# Antibody recognition of a bacterial helix-turn-helix protein

The target is a bacterial helix-turn-helix protein: MLISHIGDLIKKSPYKREYIQDYMGVSRNTLSSWCSGKHSPKMEDAHKLADLLEVSIDDLYTYKREE

The starting antibody Fv, numbered sequentially along each chain, is: VH: QVQLVQSGAEVKKPGASVKVSCKASGYTFTKYFIHWVRQAPGQGLEWMGRISPDTGITKYAPRLQDRVTMTRDTSTSTVYMELSSLRSEDTAVYYCARNDGFEGLDYWGQGTTVTVSS VL: DVVMTQSPLSLPVTLGQPASISCKSSQSLDEYFNYPPVHWFQQRPGQSPRRLIYKVSERASGVPDRFSGSGSGTDFTLKISRVEAEDVGVYYCMQAGPDPSTFGQGTRLEIK

Predicted structure:
Amino acid sequence: MLISHIGDLIKKSPYKREYIQDYMGVSRNTLSSWCSGKHSPKMEDAHKLADLLEVSIDDLYTYKREE
Amino acid sequence: QVQLVQSGAEVKKPGASVKVSCKASGYTFTKYFIHWVRQAPGQGLEWMGRISPDTGITKYAPRLQDRVTMTRDTSTSTVYMELSSLRSEDTAVYYCARNDGFEGLDYWGQGTTVTVSS
Amino acid sequence: DVVMTQSPLSLPVTLGQPASISCKSSQSLDEYFNYPPVHWFQQRPGQSPRRLIYKVSERASGVPDRFSGSGSGTDFTLKISRVEAEDVGVYYCMQAGPDPSTFGQGTRLEIK
């Protein structure tokens, strides 16, 4: 199971969500779904977002083994 | 302690290329982006670009993007900046600097003087 | 590109007196940023730059408390409450918001 950290990372950054939406070329609903973990970005978008936030791509998600 | 140690001074002719190295130590190399900043003699600082040592993904200043290439070698904890088609106005001290997330460039290399002369 | 304009460019100061350096951005950083990603650097003669202030007002480790930063929108200020001889050098503001990152032209602080 993947746990999204995108919402928290965006919150720590100086960027408003509108800026990230424009930069990524995505809707508000798409960005919200990434933050909640309802949907995941494609790998290209994940790399682009990690680059913008200046984090490792591994920082966007934590894989949690199901018990 | 964090250190960024750069390669030595270079003298180049117009039209040549230069490749400057920046070796990192004292921290986890892949956790921090490396930025390159240059300073022409008697002038201010100019941001050139940045590289993720984790992925190798780069972003370049638009004025330089046709001539600059940044790479890294994780096995040696080293980043490289290569500037091609050198001109006399590229004479500068070139710095690598570690980016501490959104808290700016916290550690700087000692600088590498590149002189372009005919 | 966001242009960062510093004033003054040359700042002669008497030892023990305050100093103030202004940095203005060519566009407001409030429209797309929750907080201004504005940093200040000090470059002593013959040395590499060093981080002085980050995120407008946060003092970097090892920086004396006589240095302070403030500002918002387009206007940012670095202050030194009492200038000491070791403060001689060039001070740069930097914005790290919109690409490309840009520096001010620098302010040369000298003891008169």

All structures and effects on binding described here are computed rather than measured, and may be mistaken.

## Light-chain CDR-L1 and the target surface around Pro14

The first mutant carries light-chain Y35Q, replacing a tyrosine that hydrogen-bonds to the backbone of target Lys12 and rests against Ser13 and Pro14. The model suggests that Y35Q leaves affinity lower than before. No reliable binding geometry emerges, but the loss of the ring is a plausible cause. The starting design remains the reference, the best design so far, on which each mutant is built and which only an improvement replaces.

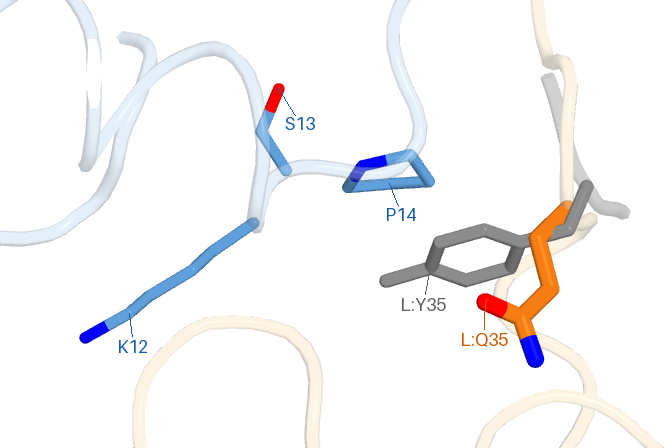
Light-chain Y35Q, with the old side chain in gray, the new one in orange, and target Lys12, Ser13 and Pro14 in blue. Only one of the repeated predictions is pictured each time, with dashes for its possible hydrogen bonds; the text counts only contacts that most of the models share.

Light-chain Y32F removes the hydroxyl from a tyrosine that lies against target Tyr19 and pairs its backbone with that of Lys16. Seemingly, this mutant's predicted affinity is about the same as that of the reference. Both interactions persist, so the hydroxyl probably contributes little.

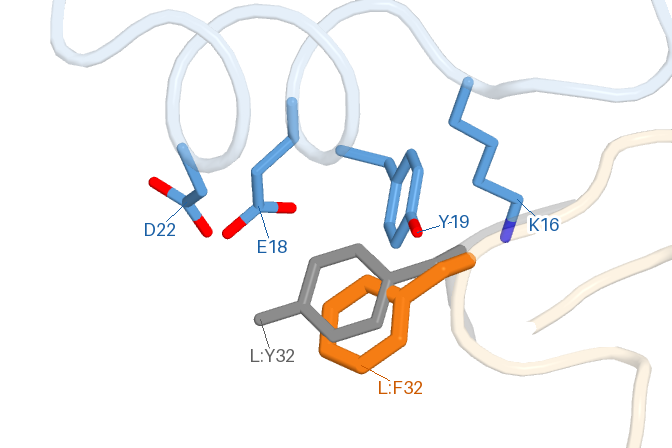
Light-chain Y32F beside target Lys16, Glu18, Tyr19 and Asp22.

Light-chain F33G strips away a ring that touches target Pro14 and Tyr15. With this mutation, the complex is expected to form far less readily. The mutant cannot be placed on the target with confidence. Glycine offers no side chain for packing and may also loosen the loop.

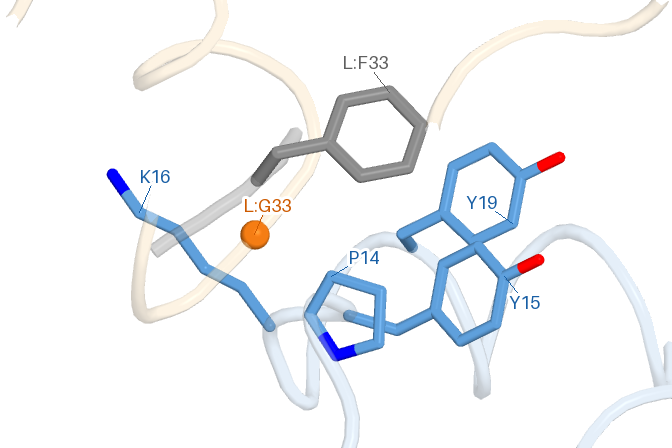
Light-chain F33G near target Pro14, Tyr15, Lys16 and Tyr19.

Light-chain F33S exchanges the same ring for a small polar group. For F33S, predicted binding is lower, and the bound arrangement is uncertain. In this background the ring's packing appears useful, while serine may keep the backbone better ordered than glycine does.

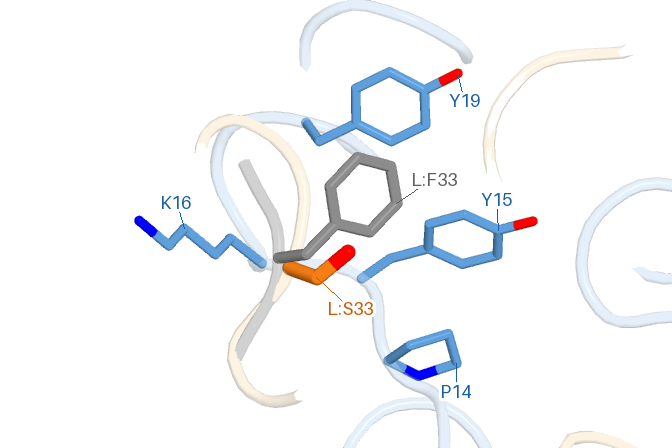
Light-chain F33S near target Pro14, Tyr15, Lys16 and Tyr19.

Light-chain Y32W enlarges the ring that meets target Tyr19. The model suggests that this leaves affinity about where it was. Tryptophan keeps that contact and the backbone bond to target Lys16, so the particular choice of aromatic ring seems unimportant.

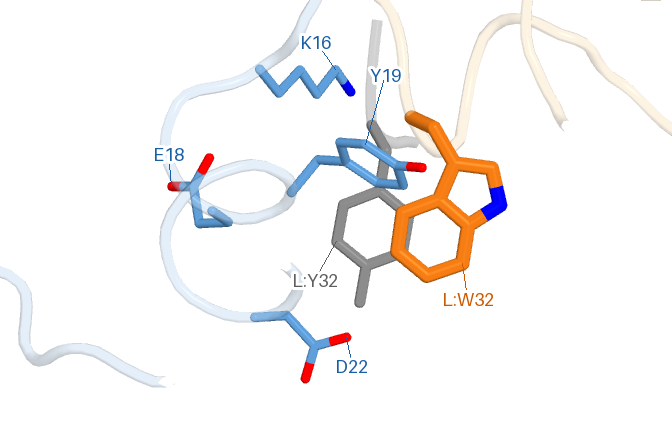
Light-chain Y32W beside target Lys16, Glu18, Tyr19 and Asp22.

Light-chain Y35L puts an aliphatic side chain in place of the tyrosine spanning target Lys12 to Pro14. The mutant's computed affinity appears lower than that of the reference, and its contacts cannot be assigned reliably. Since neither leucine nor glutamine substitutes, this site may need a flat ring and a far-reaching hydrogen-bond donor together.

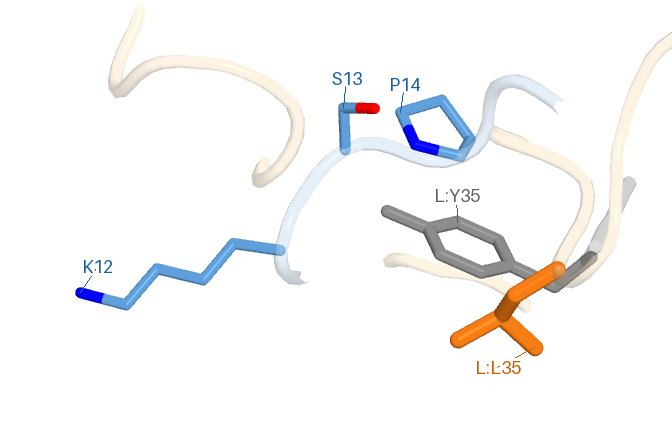
Light-chain Y35L with target Lys12, Ser13 and Pro14.

Light-chain P37F replaces a proline that sits against target Pro14. If the binder undergoes this mutation, its complex is predicted to form less readily. Phenylalanine still reaches Pro14, but light-chain Asn34 loses its hydrogen bond to the target's Tyr15 backbone and its contact with Lys16. The compact, rigid proline probably helps position its neighbors.

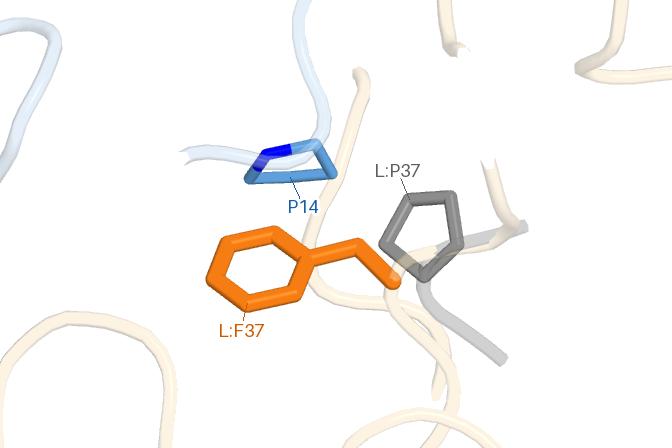
Light-chain P37F next to target Pro14.

Light-chain D30T alters a residue that bonds to target Lys16 through its own backbone. For D30T, modelled binding is essentially steady. Threonine makes the same bond, which likely explains the tolerance, while heavy-chain Asp54 comes near the like-charged target Asp58. The starting design is still the reference.

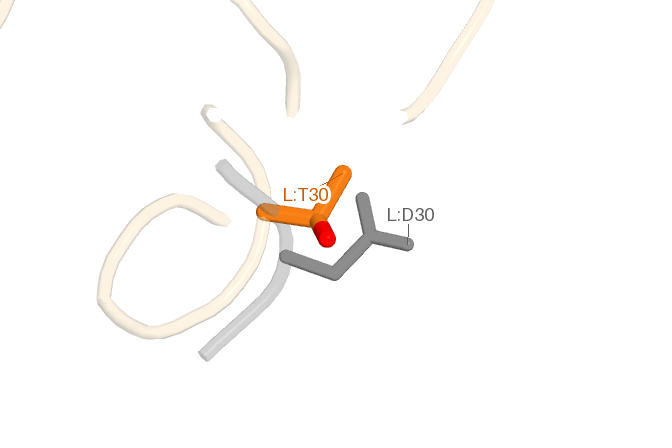
Light-chain D30T, with no target residue close enough to be drawn.

## The CDR3 loops

Heavy-chain D100E lengthens a CDR-H3 aspartate that has no lasting contact with the target. The model suggests that D100E leaves affinity higher than before, and this mutant becomes the reference. The glutamate lies near target Asp59, a like-charge pairing that cannot explain the gain. The benefit may be indirect: heavy-chain Thr55 now touches target His47, and heavy-chain Gly101 pairs its backbone with that of target Glu54.

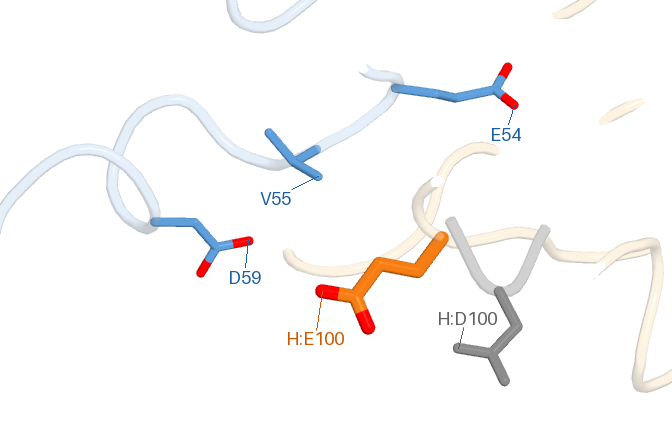
Heavy-chain D100E near target Glu54, Val55 and Asp59, with the old binder laid onto the new pose.

Light-chain P100Y changes a CDR-L3 proline that also makes no consistent target contact. Seemingly, this mutant's predicted affinity is higher than that of the reference, and the mutation is carried forward with D100E. The tyrosine does not engage the target either, but the heavy-chain contacts shift.

Heavy-chain Lys31 gains a hydrogen bond to target Ser56, while heavy-chain Asp54 and Phe102 settle against target Ser56 and Glu54, respectively. In exchange, heavy-chain Phe33 leaves target Val55, and heavy-chain His35 and Arg50 lose their respective hydrogen bonds to target Glu54 and the Asp51 backbone. The Fv may sit differently, though these trades offer no clear explanation.

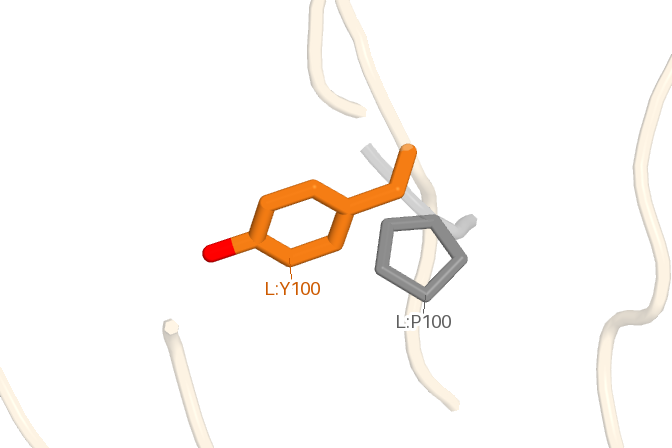
Light-chain P100Y, with no target residue near enough to be shown.

## Heavy-chain CDR-H1 and CDR-H2 around target Ser56

Heavy-chain K31S shortens a lysine that hydrogen-bonds to target Ser56 and forms a salt bridge with Asp59. After this mutation, the complex is expected to form far less readily. Serine only grazes Ser56, and light-chain Pro98 parts from target Tyr23. This acidic stretch of the target appears to reward both the reach and the charge of lysine.

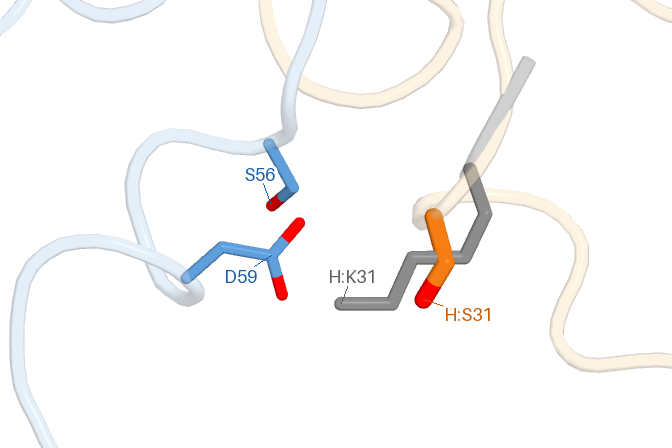
Heavy-chain K31S facing target Ser56 and Asp59.

Heavy-chain S52K introduces a lysine where serine just brushes target Asp51. For S52K, predicted binding is much lower. The lysine bonds to the backbone of target Val55, and heavy-chain Lys59 gains a salt bridge with target Asp51. However, heavy-chain Lys31, heavy-chain Asp54 and light-chain Asn34 lose their respective hydrogen bonds to target Ser56 and the backbones of Ile57 and Tyr15. The added bulk probably disturbs the fit more than a complementary charge can repay.

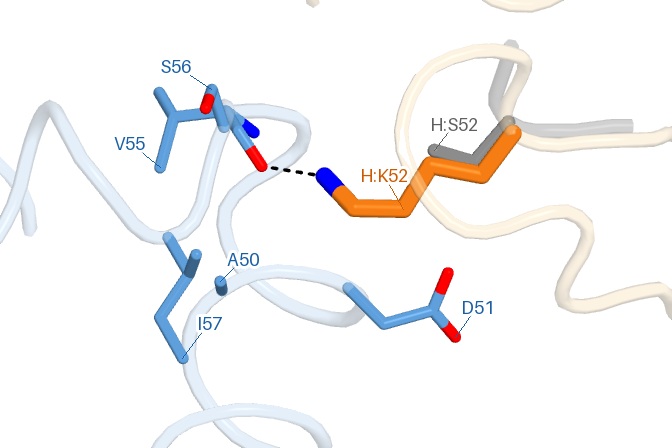
Heavy-chain S52K among target Ala50, Asp51, Val55, Ser56 and Ile57.

## CDR-L1 and CDR-H3 along the target's loops

Light-chain F33Y adds a hydroxyl to the ring lying on target Pro14 and Tyr15. The model suggests that affinity stays roughly where it was, so the reference is unchanged. Tyrosine preserves the packing. Light-chain Pro98 and Asp99 pick up contacts with target Leu52 and Tyr23, respectively, to no evident advantage.

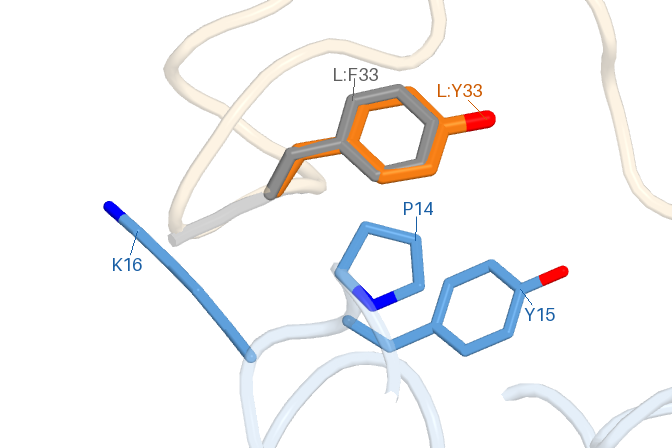
Light-chain F33Y with target Pro14, Tyr15 and Lys16.

Heavy-chain G101Q adds a side chain at a CDR-H3 position that, in the current reference, scarcely meets target Glu54. The mutant's computed affinity appears higher, and it becomes the new reference. Glutamine hydrogen-bonds to target Lys12 and the Leu53 backbone and lies against Lys12 and Glu54. The backbone of heavy-chain Phe102 also gains a bond to target Glu54. The long, neutral amide probably helps by bridging two segments of the target.

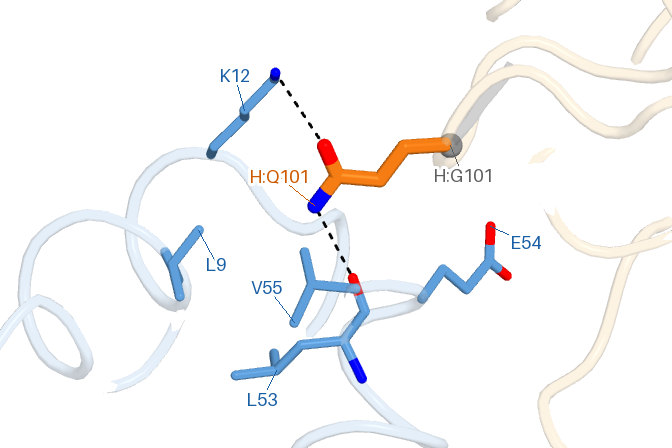
Heavy-chain G101Q among target Leu9, Lys12, Leu53, Glu54 and Val55.

## The charged residues of CDR-H2

Heavy-chain R50M replaces the arginine that forms a salt bridge with target Asp51. If the binder undergoes R50M, its complex is predicted to form far less readily. Methionine finds no stable partner, and heavy-chain Lys31 loses its bond to target Ser56. New hydrogen bonds from heavy-chain Asp54 and Lys59 to target Ser56 and Tyr23, respectively, apparently cannot make up for the missing charge pair.

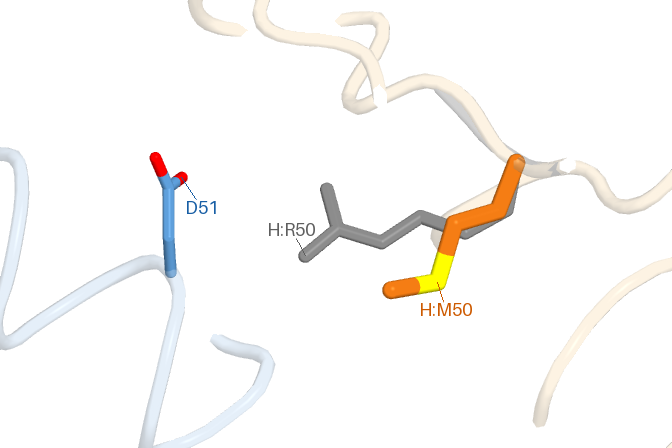
Heavy-chain R50M opposite target Asp51.

Heavy-chain D54L substitutes leucine for an aspartate that touches target Ser56 and hydrogen-bonds to the Ile57 backbone. For D54L, modelled binding is much lower. Leucine still touches Ser56, but its side chain cannot accept a hydrogen bond. Heavy-chain Lys31 also loses its bonds to target Ser56 and Asp59, and heavy-chain Thr55 leaves target His47, suggesting that the aspartate anchors this whole region.

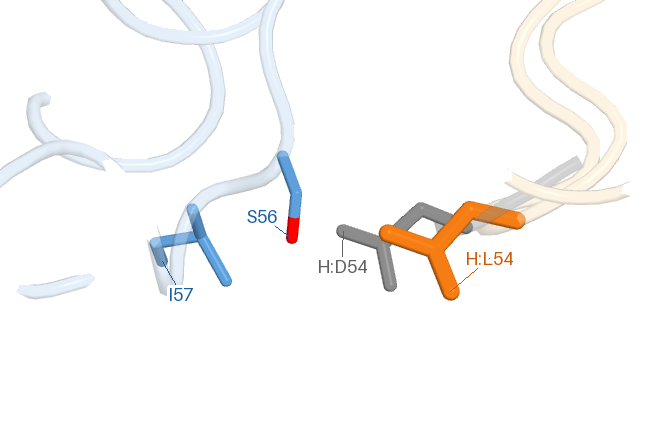
Heavy-chain D54L beside target Ser56 and Ile57.

## CDR-L1 at target Pro14 and Tyr15

Light-chain F33S again removes the ring from target Pro14 and Tyr15, now in a reference bearing three mutations. The model suggests that here it leaves affinity about where it was, and it is not kept. Serine still touches Pro14, and heavy-chain Lys59 gains a bond to target Tyr23. Light-chain Asn34 loses its bond to the target's Tyr15 backbone, and light-chain Pro98 leaves target Tyr23. Improved contacts elsewhere may now cushion a mutation that the starting design does not tolerate.

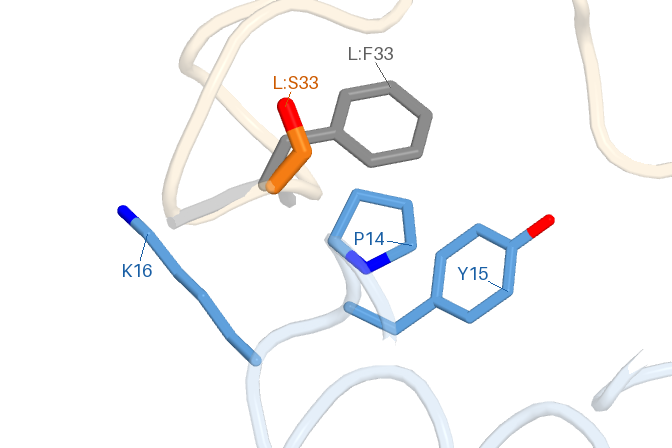
Light-chain F33S with target Pro14, Tyr15 and Lys16.

## The whole interface

The best design combines heavy-chain D100E and G101Q with light-chain P100Y. Its interface is modelled with confidence, and it is predicted to bind far better than the starting design.

Its sequence is: VH: QVQLVQSGAEVKKPGASVKVSCKASGYTFTKYFIHWVRQAPGQGLEWMGRISPDTGITKYAPRLQDRVTMTRDTSTSTVYMELSSLRSEDTAVYYCARNEQFEGLDYWGQGTTVTVSS VL: DVVMTQSPLSLPVTLGQPASISCKSSQSLDEYFNYPPVHWFQQRPGQSPRRLIYKVSERASGVPDRFSGSGSGTDFTLKISRVEAEDVGVYYCMQAGPDYSTFGQGTRLEIK

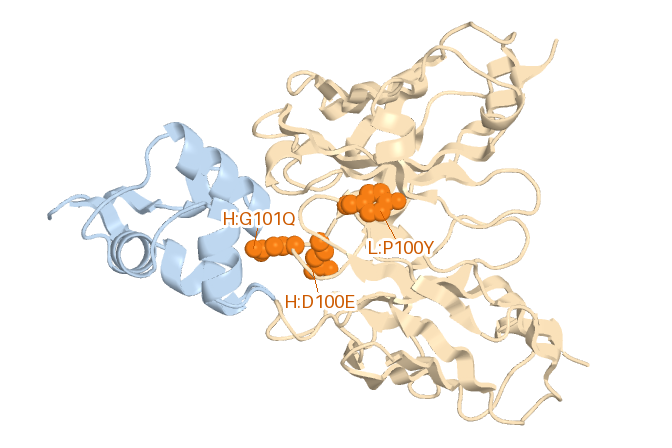
The final complex, with the target in pale blue, the binder in pale orange and the side chains that differ from the start as orange spheres.

Along the target's acidic stretch from Asp51 to Asp59, the predictions favor precisely placed polar groups: positive charges at heavy-chain Lys31 and Arg50, a hydrogen-bond acceptor at heavy-chain Asp54, and a bridging amide at heavy-chain Gln101. Heavy-chain Glu100 and light-chain Tyr100 are also favored, apparently for indirect reasons.

Around target Pro14, they favor keeping light-chain Tyr35 and Pro37. Light-chain position 32 accepts any of the aromatic rings tried, and phenylalanine or tyrosine suits position 33, where serine is tolerated only in the improved background. They argue against glycine at light-chain 33, a bulky lysine at heavy-chain 52, and trading the charged residues at heavy-chain 31, 50 and 54 for short or nonpolar ones.